# Substitutions in a nanobody designed against an archaeal arsenate reductase

The starting design is a 113-residue nanobody (VHH) with no reliably predicted placement on its target, an archaeal arsenate reductase (glutaredoxin). All structures and effects on binding described here are computed estimates, presumably reasonable but not measured.

Target sequence: MRFYHNPRCSKSRQALALLEERGCEVNVVRYLETGVVEEDLPLLAQLDGIVRKKDAGKAVMASLQNEEDIMNLLRTNPKVLERPVLISGQQAVIGRPPEDVLSLLDEA

Starting design: QVQLQESGGGLVQAGGSLRLSCAASGNIRSFRHMGWYRQAPGKEREFVAAINRRGRAYYADSVKGRFTISRDNAKNTVYLQMNSLKPEDTAVYYCASIPTRYWGQGTQVTVSS

Predicted complex (target, then binder):
């Protein structure tokens, strides 16, 4: 599983703590340092609310017409990515509220 | 593709109980994980409970021991049993699918003191 993390974001820290408490092994992506993983872009672009409007700004938001535009934005400006995000296989969820990440766990 | 309909809300006195239902229709393959959320006026929508595809339940600390989420896969329905209700539980309650997000219209729960 891959977890998009910003250590300065409380919801990101809370979501990671929930995963760790359940003994989940996740690959943490500090996307502000390393950018968005290329293979994740199509899945991320499908998530409603994946672009932070405040960081992208009105002009950029108005220019987004399709998923490819969203993918290009996330590729070139990872700062606009909403966080946290948990990816498991072909599923992704924004951890807002943080507990939503638990829904991707396949626990008994 | 998925339609969600909540029911079971209403007015109840503090200490009372309600049972919410969330019926799903449409492509149920994406109906694997379900959650209950609530929003009081002027507040952010907050997590209440979730149930994964295997039936494992997760709860917000504020409702642990009082609320129980369950599912009936034969009816494509998720339930929230709410016991020992408090005025602080007053909110519009929504069910939602996860990870592909579909929301219900919401059902009002009002707990009088």
């Amino acid at each position: 599983m891959r977890f998009y993390h910003n250590p300065r974001c409380s919801k990101s820290r809370q979501a990671l703590a929930l995963l760790e408490e359940r003994g989940c092994e996740v690959n943490v992506v500090r996307y502000l340092e390393t950018g968005v993983v290329e293979e994740d872009l199509p899945l991320l672009a499908q998530l409603d609310g994946i672009v932070r409007k405040k960081d992208a700004g009105k002009a950029v938001m108005a220019s987004l017409q399709n998923e490819e535009d969203i993918m290009n934005l996330l590729r070139t400006n990872p700062k606009v990515l909403e966080r946290p995000v948990l990816i498991s296989g072909q599923q992704a969820v924004i951890g807002r509220p943080p507990e939503d990440v638990l829904s991707l766990l396949d626990e008994a | 593709q998925v339609q969600l309909q909540e029911s079971g809300g209403g007015l109840v006195q503090a200490g009372g109980s309600l049972r919410l239902s969330c019926a799903a229709s449409g492509n149920i393959r994406s109906f694997r994980h379900m959650g209950w959320y609530r929003q009081a006026p002027g507040k952010e929508r907050e997590f209440v409970a979730a149930i994964n595809r295997r039936g494992r339940a997760y709860y917000a600390d504020s409702v642990k021991g009082r609320f129980t989420i369950s599912r009936d896969n034969a009816k494509n329905t998720v339930y929230l049993q709410m016991n020992s209700l408090k005025p602080e539980d007053t909110a519009v309650y929504y069910c939602a699918s996860i990870p592909t997000r579909y929301w219900g219209q919401g059902t009002q729960v009002t707990v009088s003191s």

Residues are numbered sequentially along each chain, without an antibody numbering scheme. Each variant is made from and compared with the reference, the best design up to that point, which is initially the starting design.

## 1. R56F and P99Q

The binder's R56 in CDR2 becomes phenylalanine, and its P99 in CDR3 becomes glutamine. With the starting placement uncertain, neither original residue has assignable partners. Predicted affinity after these substitutions stands below that of the reference. The variant's placement is also uncertain, and the cost of removing a charge cannot be separated from that of loosening a loop.

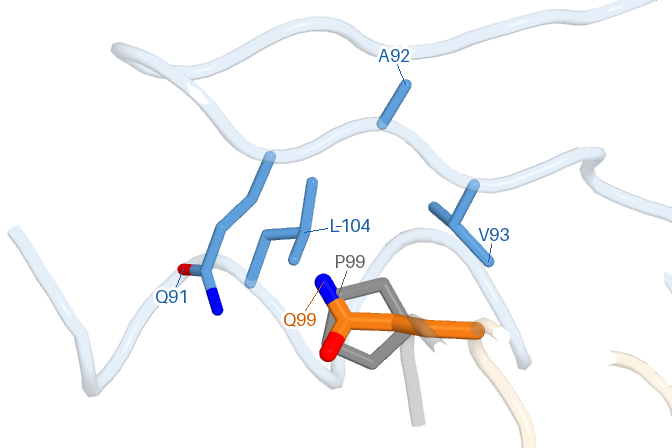
P99Q, with the old side chain in gray, the new one in orange, and target residues Q91, A92, V93 and L104 in blue. Here and below, any dashes link polar atoms that lie close in one sampled model; some don't hold up in repeat predictions, and the text doesn't count them.

## 2. R54S

In CDR2, the binder's long, positive R54, whose contacts are undefined, gives way to a small, neutral serine. Bearing R54S, the binder is predicted to bind the target less strongly. The arginine's charge or reach may be useful, but no dependable contacts support either explanation.

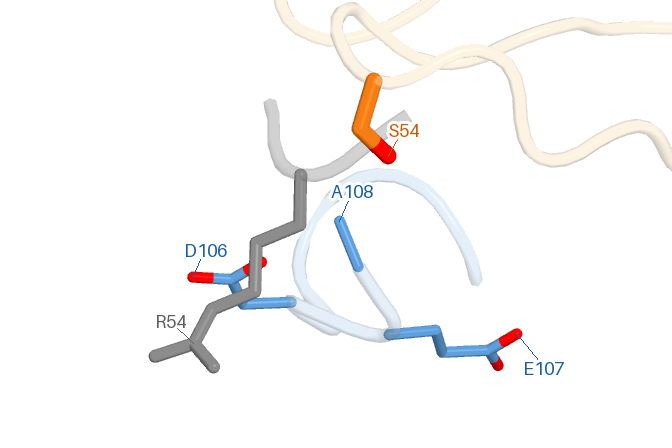
R54S, shown with target residues D106, E107 and A108.

## 3. R54S and P99W

R54S is now paired with a bulky tryptophan in place of the binder's P99, again at positions without established partners. The pair yields a binder expected to grip the target less firmly than the reference does. Its docking remains unresolved. Since R54S is unfavorable alone, the loss cannot be assigned to the tryptophan.

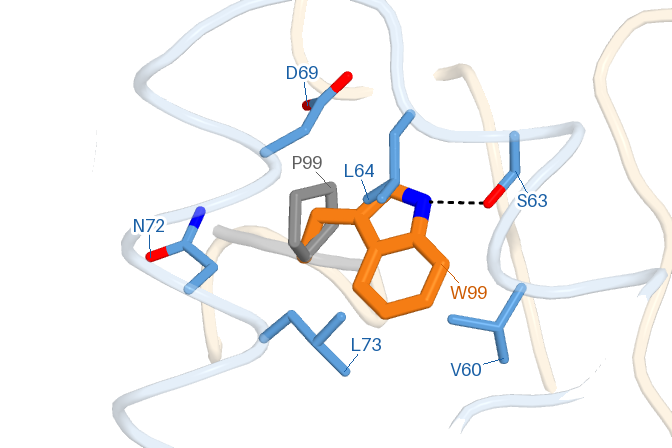
P99W, with the old binder laid onto the new pose, beside target residues V60, S63, L64, D69, N72 and L73.

## 4. Y58G

Glycine removes the whole side chain of the binder's Y58, a CDR2 residue with no defined contacts in the reference. In simulations of the complex, the Y58G variant is predicted to bind less favorably than the reference. No reliable arrangement emerges, so lost aromatic surface and added backbone flexibility are only possible causes.

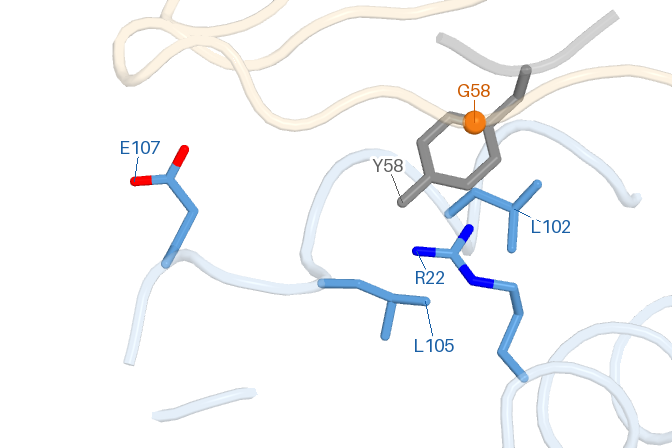
Y58G, shown with target residues R22, L102, L105 and E107.

## 5. P99S

The binder's P99, its partners still unknown, is changed on its own to serine. Under P99S, predicted affinity for the target goes down. The complex is too uncertain for contacts to explain this. Proline restricts the backbone and offers a nonpolar ring, and CDR3 may benefit from either property.

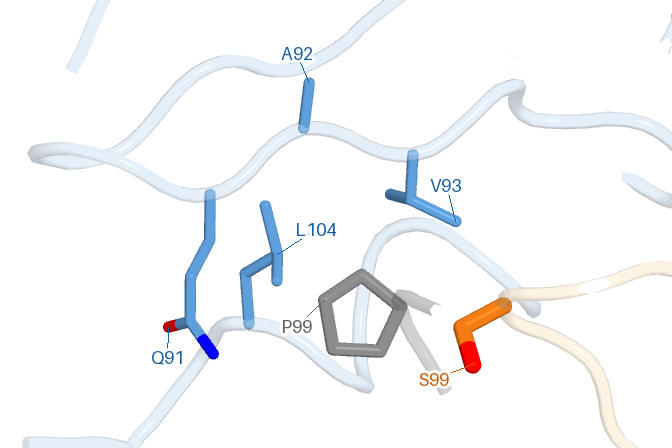
P99S, shown with target residues Q91, A92, V93 and L104.

## 6. R54H and I98F

Histidine replaces the binder's R54, and phenylalanine replaces its branched I98 in CDR3. Neither original side chain can be located on the target. Computed affinity after these substitutions stands below that of the reference. The variant also lacks a settled position, leaving the two effects unresolved, and the starting design remains the reference.

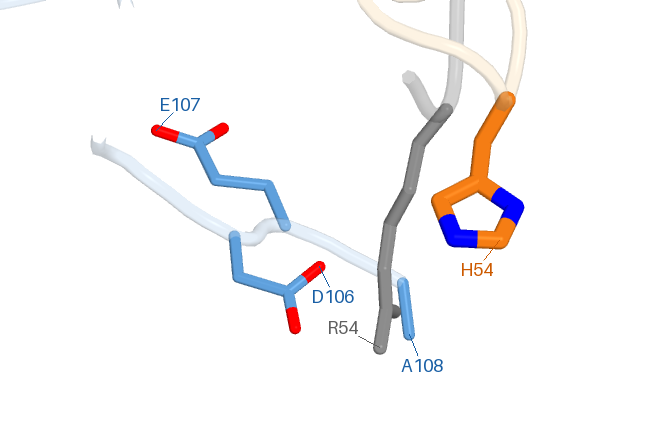
R54H, shown with target residues D106, E107 and A108.

## 7. Y58E and I98P

The binder's Y58 becomes a negatively charged glutamate and its I98 becomes proline, next to the existing P99. Neither replaced residue has defined contacts. Bearing Y58E and I98P, the binder is predicted to bind the target far more strongly.

The complex now takes a definite arrangement. The binder's E58 forms a salt bridge with target R22 and rests against target L102, while its P98 lies against target D100. Consecutive prolines may stiffen CDR3 in a suitable shape, and the charge pair may help orient CDR2, but this variant isolates neither effect. Both substitutions are carried forward.

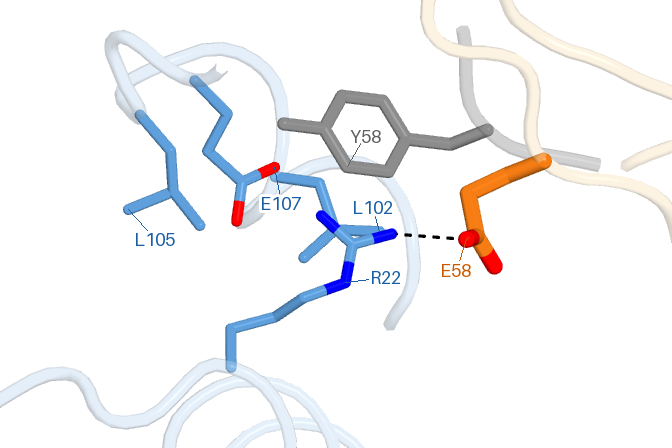
Y58E, shown with target residues R22, L102, L105 and E107.

## 8. H33Y

In CDR1, the binder's H33, which rests against target S103, becomes tyrosine. H33Y yields a binder that, compared with the reference, is expected to grip the target more firmly.

Y33 keeps the contact with S103, extends to target L102 and forms a hydrogen bond to the backbone of target E99. The longer side chain seems suited to this helix, laying its ring along the surface while its hydroxyl reaches the main chain. H33Y joins the reference.

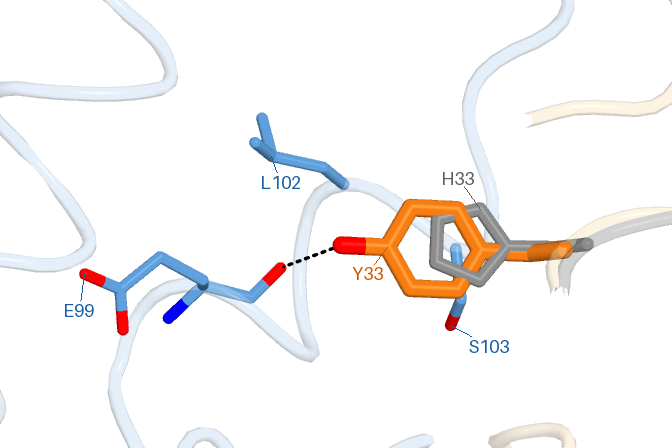
H33Y, shown with target residues E99, L102 and S103.

## 9. R32K and R56N

Lysine replaces the binder's R32, a CDR1 residue without a persistent partner, and asparagine replaces its R56. That arginine lies against target R22, E107 and A108, forming a salt bridge with E107 despite the nearby positive charge of R22. In simulations of the complex, this variant is predicted to bind far less favorably than the reference.

K32 only grazes target Q91 and E107, and N56 makes no lasting contact. The binder's N52 also loses its hydrogen bond to the E107 backbone, and its P98 parts from target S103. Weaker anchoring of the target's C-terminal tail plausibly outweighs any relief of charge repulsion, although R32K may contribute. Neither substitution is kept.

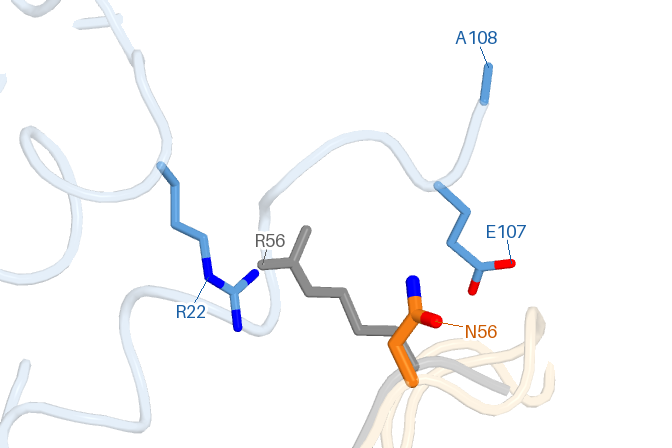
R56N, shown with target residues R22, E107 and A108.

## 10. Y33N

The binder's Y33, which covers target L102 and S103 and hydrogen-bonds to the E99 backbone, becomes asparagine. Under Y33N, modelled affinity goes down sharply. The binder can no longer be placed reliably. Asparagine can form hydrogen bonds, but it probably lacks the length and flat surface needed along this helix. Y33 is retained.

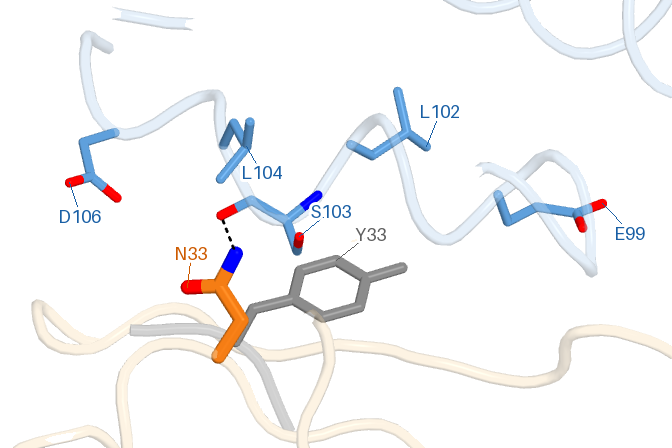
Y33N, shown with target residues E99, L102, S103, L104 and D106.

## 11. P99E

Glutamate replaces the binder's P99, which sits against the nonpolar target residues V93 and L104. Predicted affinity after P99E stands far below that of the reference. The new glutamate merely brushes target Q91 and S103. A carboxylate is costly to bury against hydrophobic side chains, and losing proline may also relax the loop, consistent with the earlier result for P99S. The proline stays.

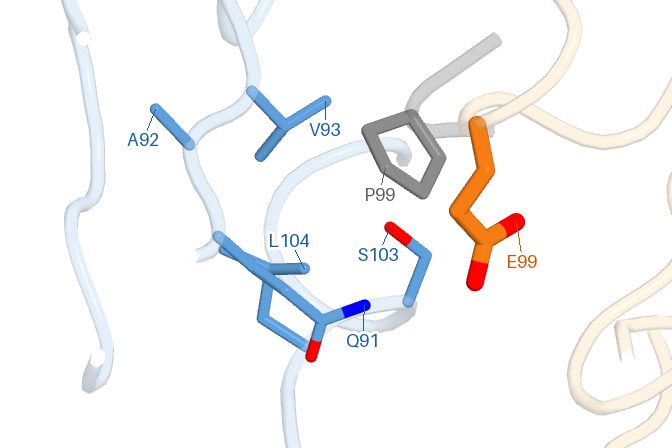
P99E, shown with target residues Q91, A92, V93, S103 and L104.

## 12. P98Y

The binder's P98, in contact with target D100 and S103, becomes tyrosine. Bearing P98Y, the binder is predicted to bind far less strongly. Its position on the target becomes uncertain, so no new contacts can be described. A compact, rigid residue may fit against the helix where a large ring cannot, a reading compatible with the variant containing I98F. The reference is unchanged.

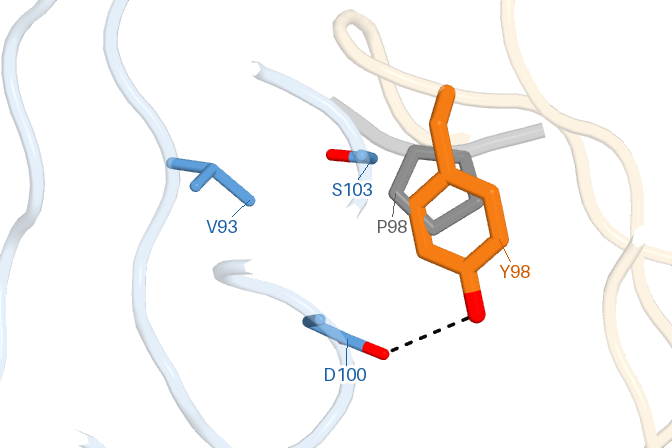
P98Y, shown with target residues V93, D100 and S103.

## 13. E58Y

The binder's E58, which forms a salt bridge with target R22 and touches target L102, reverts to tyrosine. E58Y yields a binder expected to grip the target far more firmly than the reference does.

Y58 lies against target R22, L102 and E107 and hydrogen-bonds to E107. Its CDR2 neighbors adjust: R54 gains contact with target D106, including a hydrogen bond to its backbone, and R56 gains a hydrogen bond to the backbone of target A108. R56 gives up its packing against R22 and its salt bridge with E107, and the binder's P99 leaves target L104.

Aromatic packing and a hydrogen-bonded tail appear to be worth more than the lost salt bridges. The result also suggests that I98P drove the gain in variant 7, although it is not tested alone and H33Y has since been added. Y58 is carried forward.

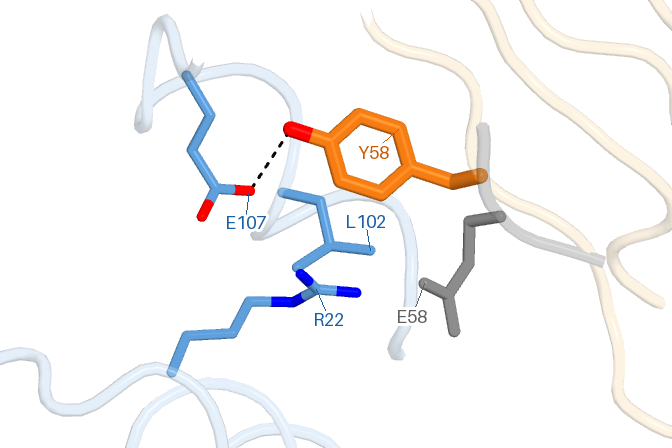
E58Y, shown with target residues R22, L102 and E107.

## 14. Y33N

With Y58 restored, asparagine again replaces the binder's Y33, which still meets target L102, S103 and the E99 backbone. In simulations of the complex, the Y33N variant is computed to bind far less favorably than the reference. The placement again becomes unreliable, suggesting that the revised CDR2 contacts cannot compensate for losing this tyrosine. The substitution is dropped.

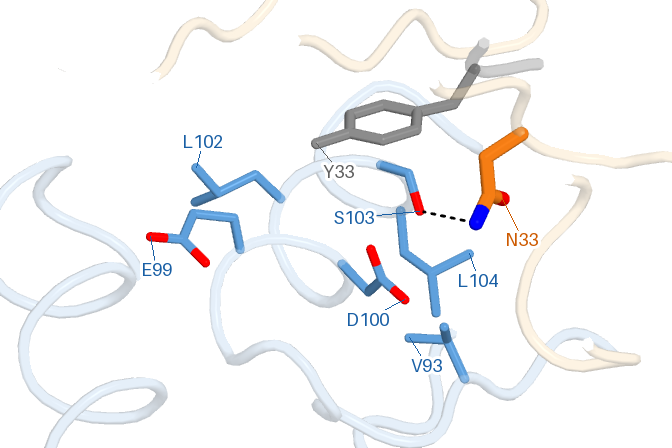
Y33N, shown with target residues V93, E99, D100, L102, S103 and L104.

## 15. R32Y and P99R

The binder's R32, now touching target Q91, becomes tyrosine, and its P99, now against target L47 and V93, becomes arginine. Under these substitutions, computed affinity goes down steeply.

Y32 finds no stable partner. R99 hydrogen-bonds to target Q91 and lies along S103 and L104, away from the proline's partners, while the binder's Y33 loses its bond to the backbone of target E99. The new contacts may come at the price of shifting the binder on the helix, though neither substitution can be blamed alone. Both are discarded.

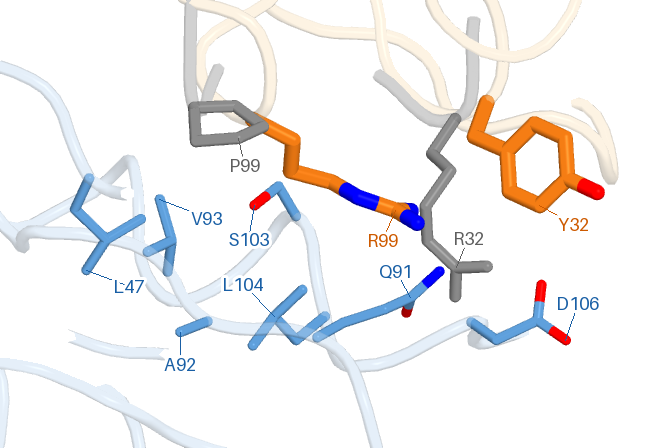
P99R and R32Y, shown with target residues L47, Q91, A92, V93, S103, L104 and D106.

## 16. Y33A

Alanine replaces the binder's Y33, removing the ring that meets target L102 and S103 and the hydroxyl that reaches the E99 backbone. Predicted affinity after Y33A stands far below that of the reference. No dependable complex remains. Small polar and small nonpolar replacements both fare poorly, which points to a need for tyrosine's size and reach. Y33 stays.

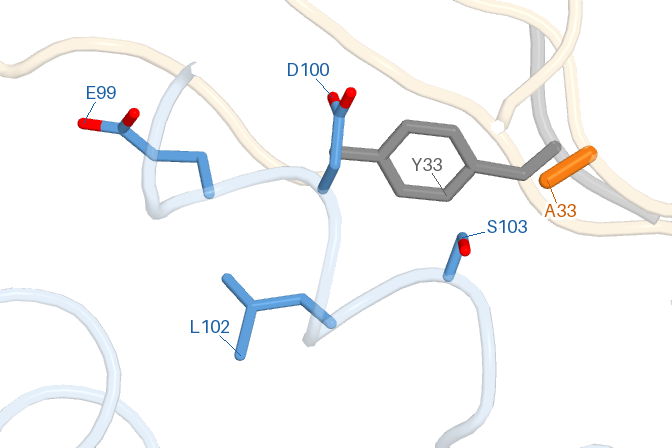
Y33A, shown with target residues E99, D100, L102 and S103.

## 17. Y58F

Phenylalanine removes only the hydroxyl of the binder's Y58, which contacts target R22, L102 and E107 and hydrogen-bonds to E107. Bearing Y58F, the binder is predicted to bind far less strongly.

F58 stays against R22 and L102 but no longer engages E107. Although the binder's R54 picks up contact with E107, its R53 loses a salt bridge with target D106, and its R56 loses the bond to the backbone of target A108. The hydroxyl therefore seems to hold the tail where other CDR2 residues can reach it. Y58 is retained.

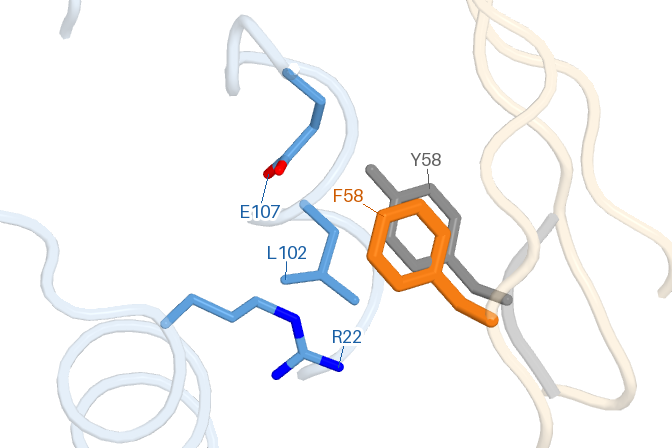
Y58F, shown with target residues R22, L102 and E107.

## The final design and the target's preferences

The best design overall is variant 13, which differs from the start only by H33Y and I98P. It is predicted to bind far more strongly than the starting design, with a confidently modelled interface.

Final design: QVQLQESGGGLVQAGGSLRLSCAASGNIRSFRYMGWYRQAPGKEREFVAAINRRGRAYYADSVKGRFTISRDNAKNTVYLQMNSLKPEDTAVYYCASPPTRYWGQGTQVTVSS

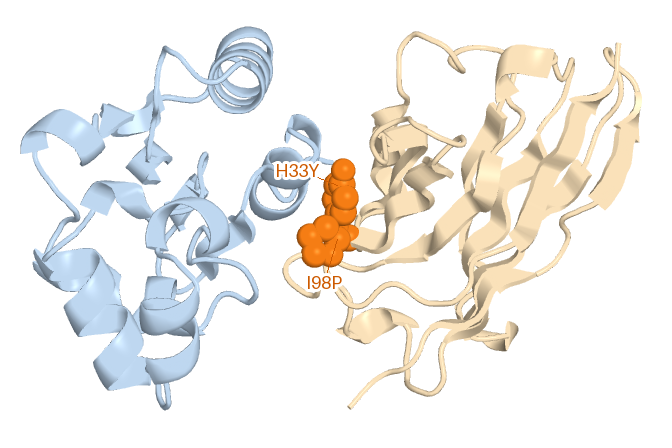
The whole final complex, with the target in pale blue, the binder in pale orange, and the H33Y and I98P side chains as orange spheres.

The predictions favor a binder that covers the target's helix from E99 to L104 and secures the acidic tail beyond it. Tyrosines at binder positions 33 and 58 suit this task. Both meet target L102, with Y33 bonding to the E99 backbone and Y58 to E107. In CDR3, compact, rigid prolines are favored at position 98, against target D100, and at position 99, against the hydrophobic L47 and V93.

Along the target's tail, from D106 to A108, the modelled interface uses hydrogen-bond donors and positive charge from binder residues N52, R53, R54 and R56. The binder's R32 touches target Q91. Framework residues also take part, though no variant tests them: Y37 meets target P97 and hydrogen-bonds to D100, F47 covers target P97 and E99, and E44 pairs with target K11.

On the binder, the predictions argue against small residues at position 33, a bulky aromatic at 98, and exchanging P99 for a polar or charged residue. They also favor keeping R54 and, less certainly, R56, which is changed only alongside other positions. At position 58, neither a negative charge nor a bare ring matches tyrosine, whose ring and hydroxyl are favored together.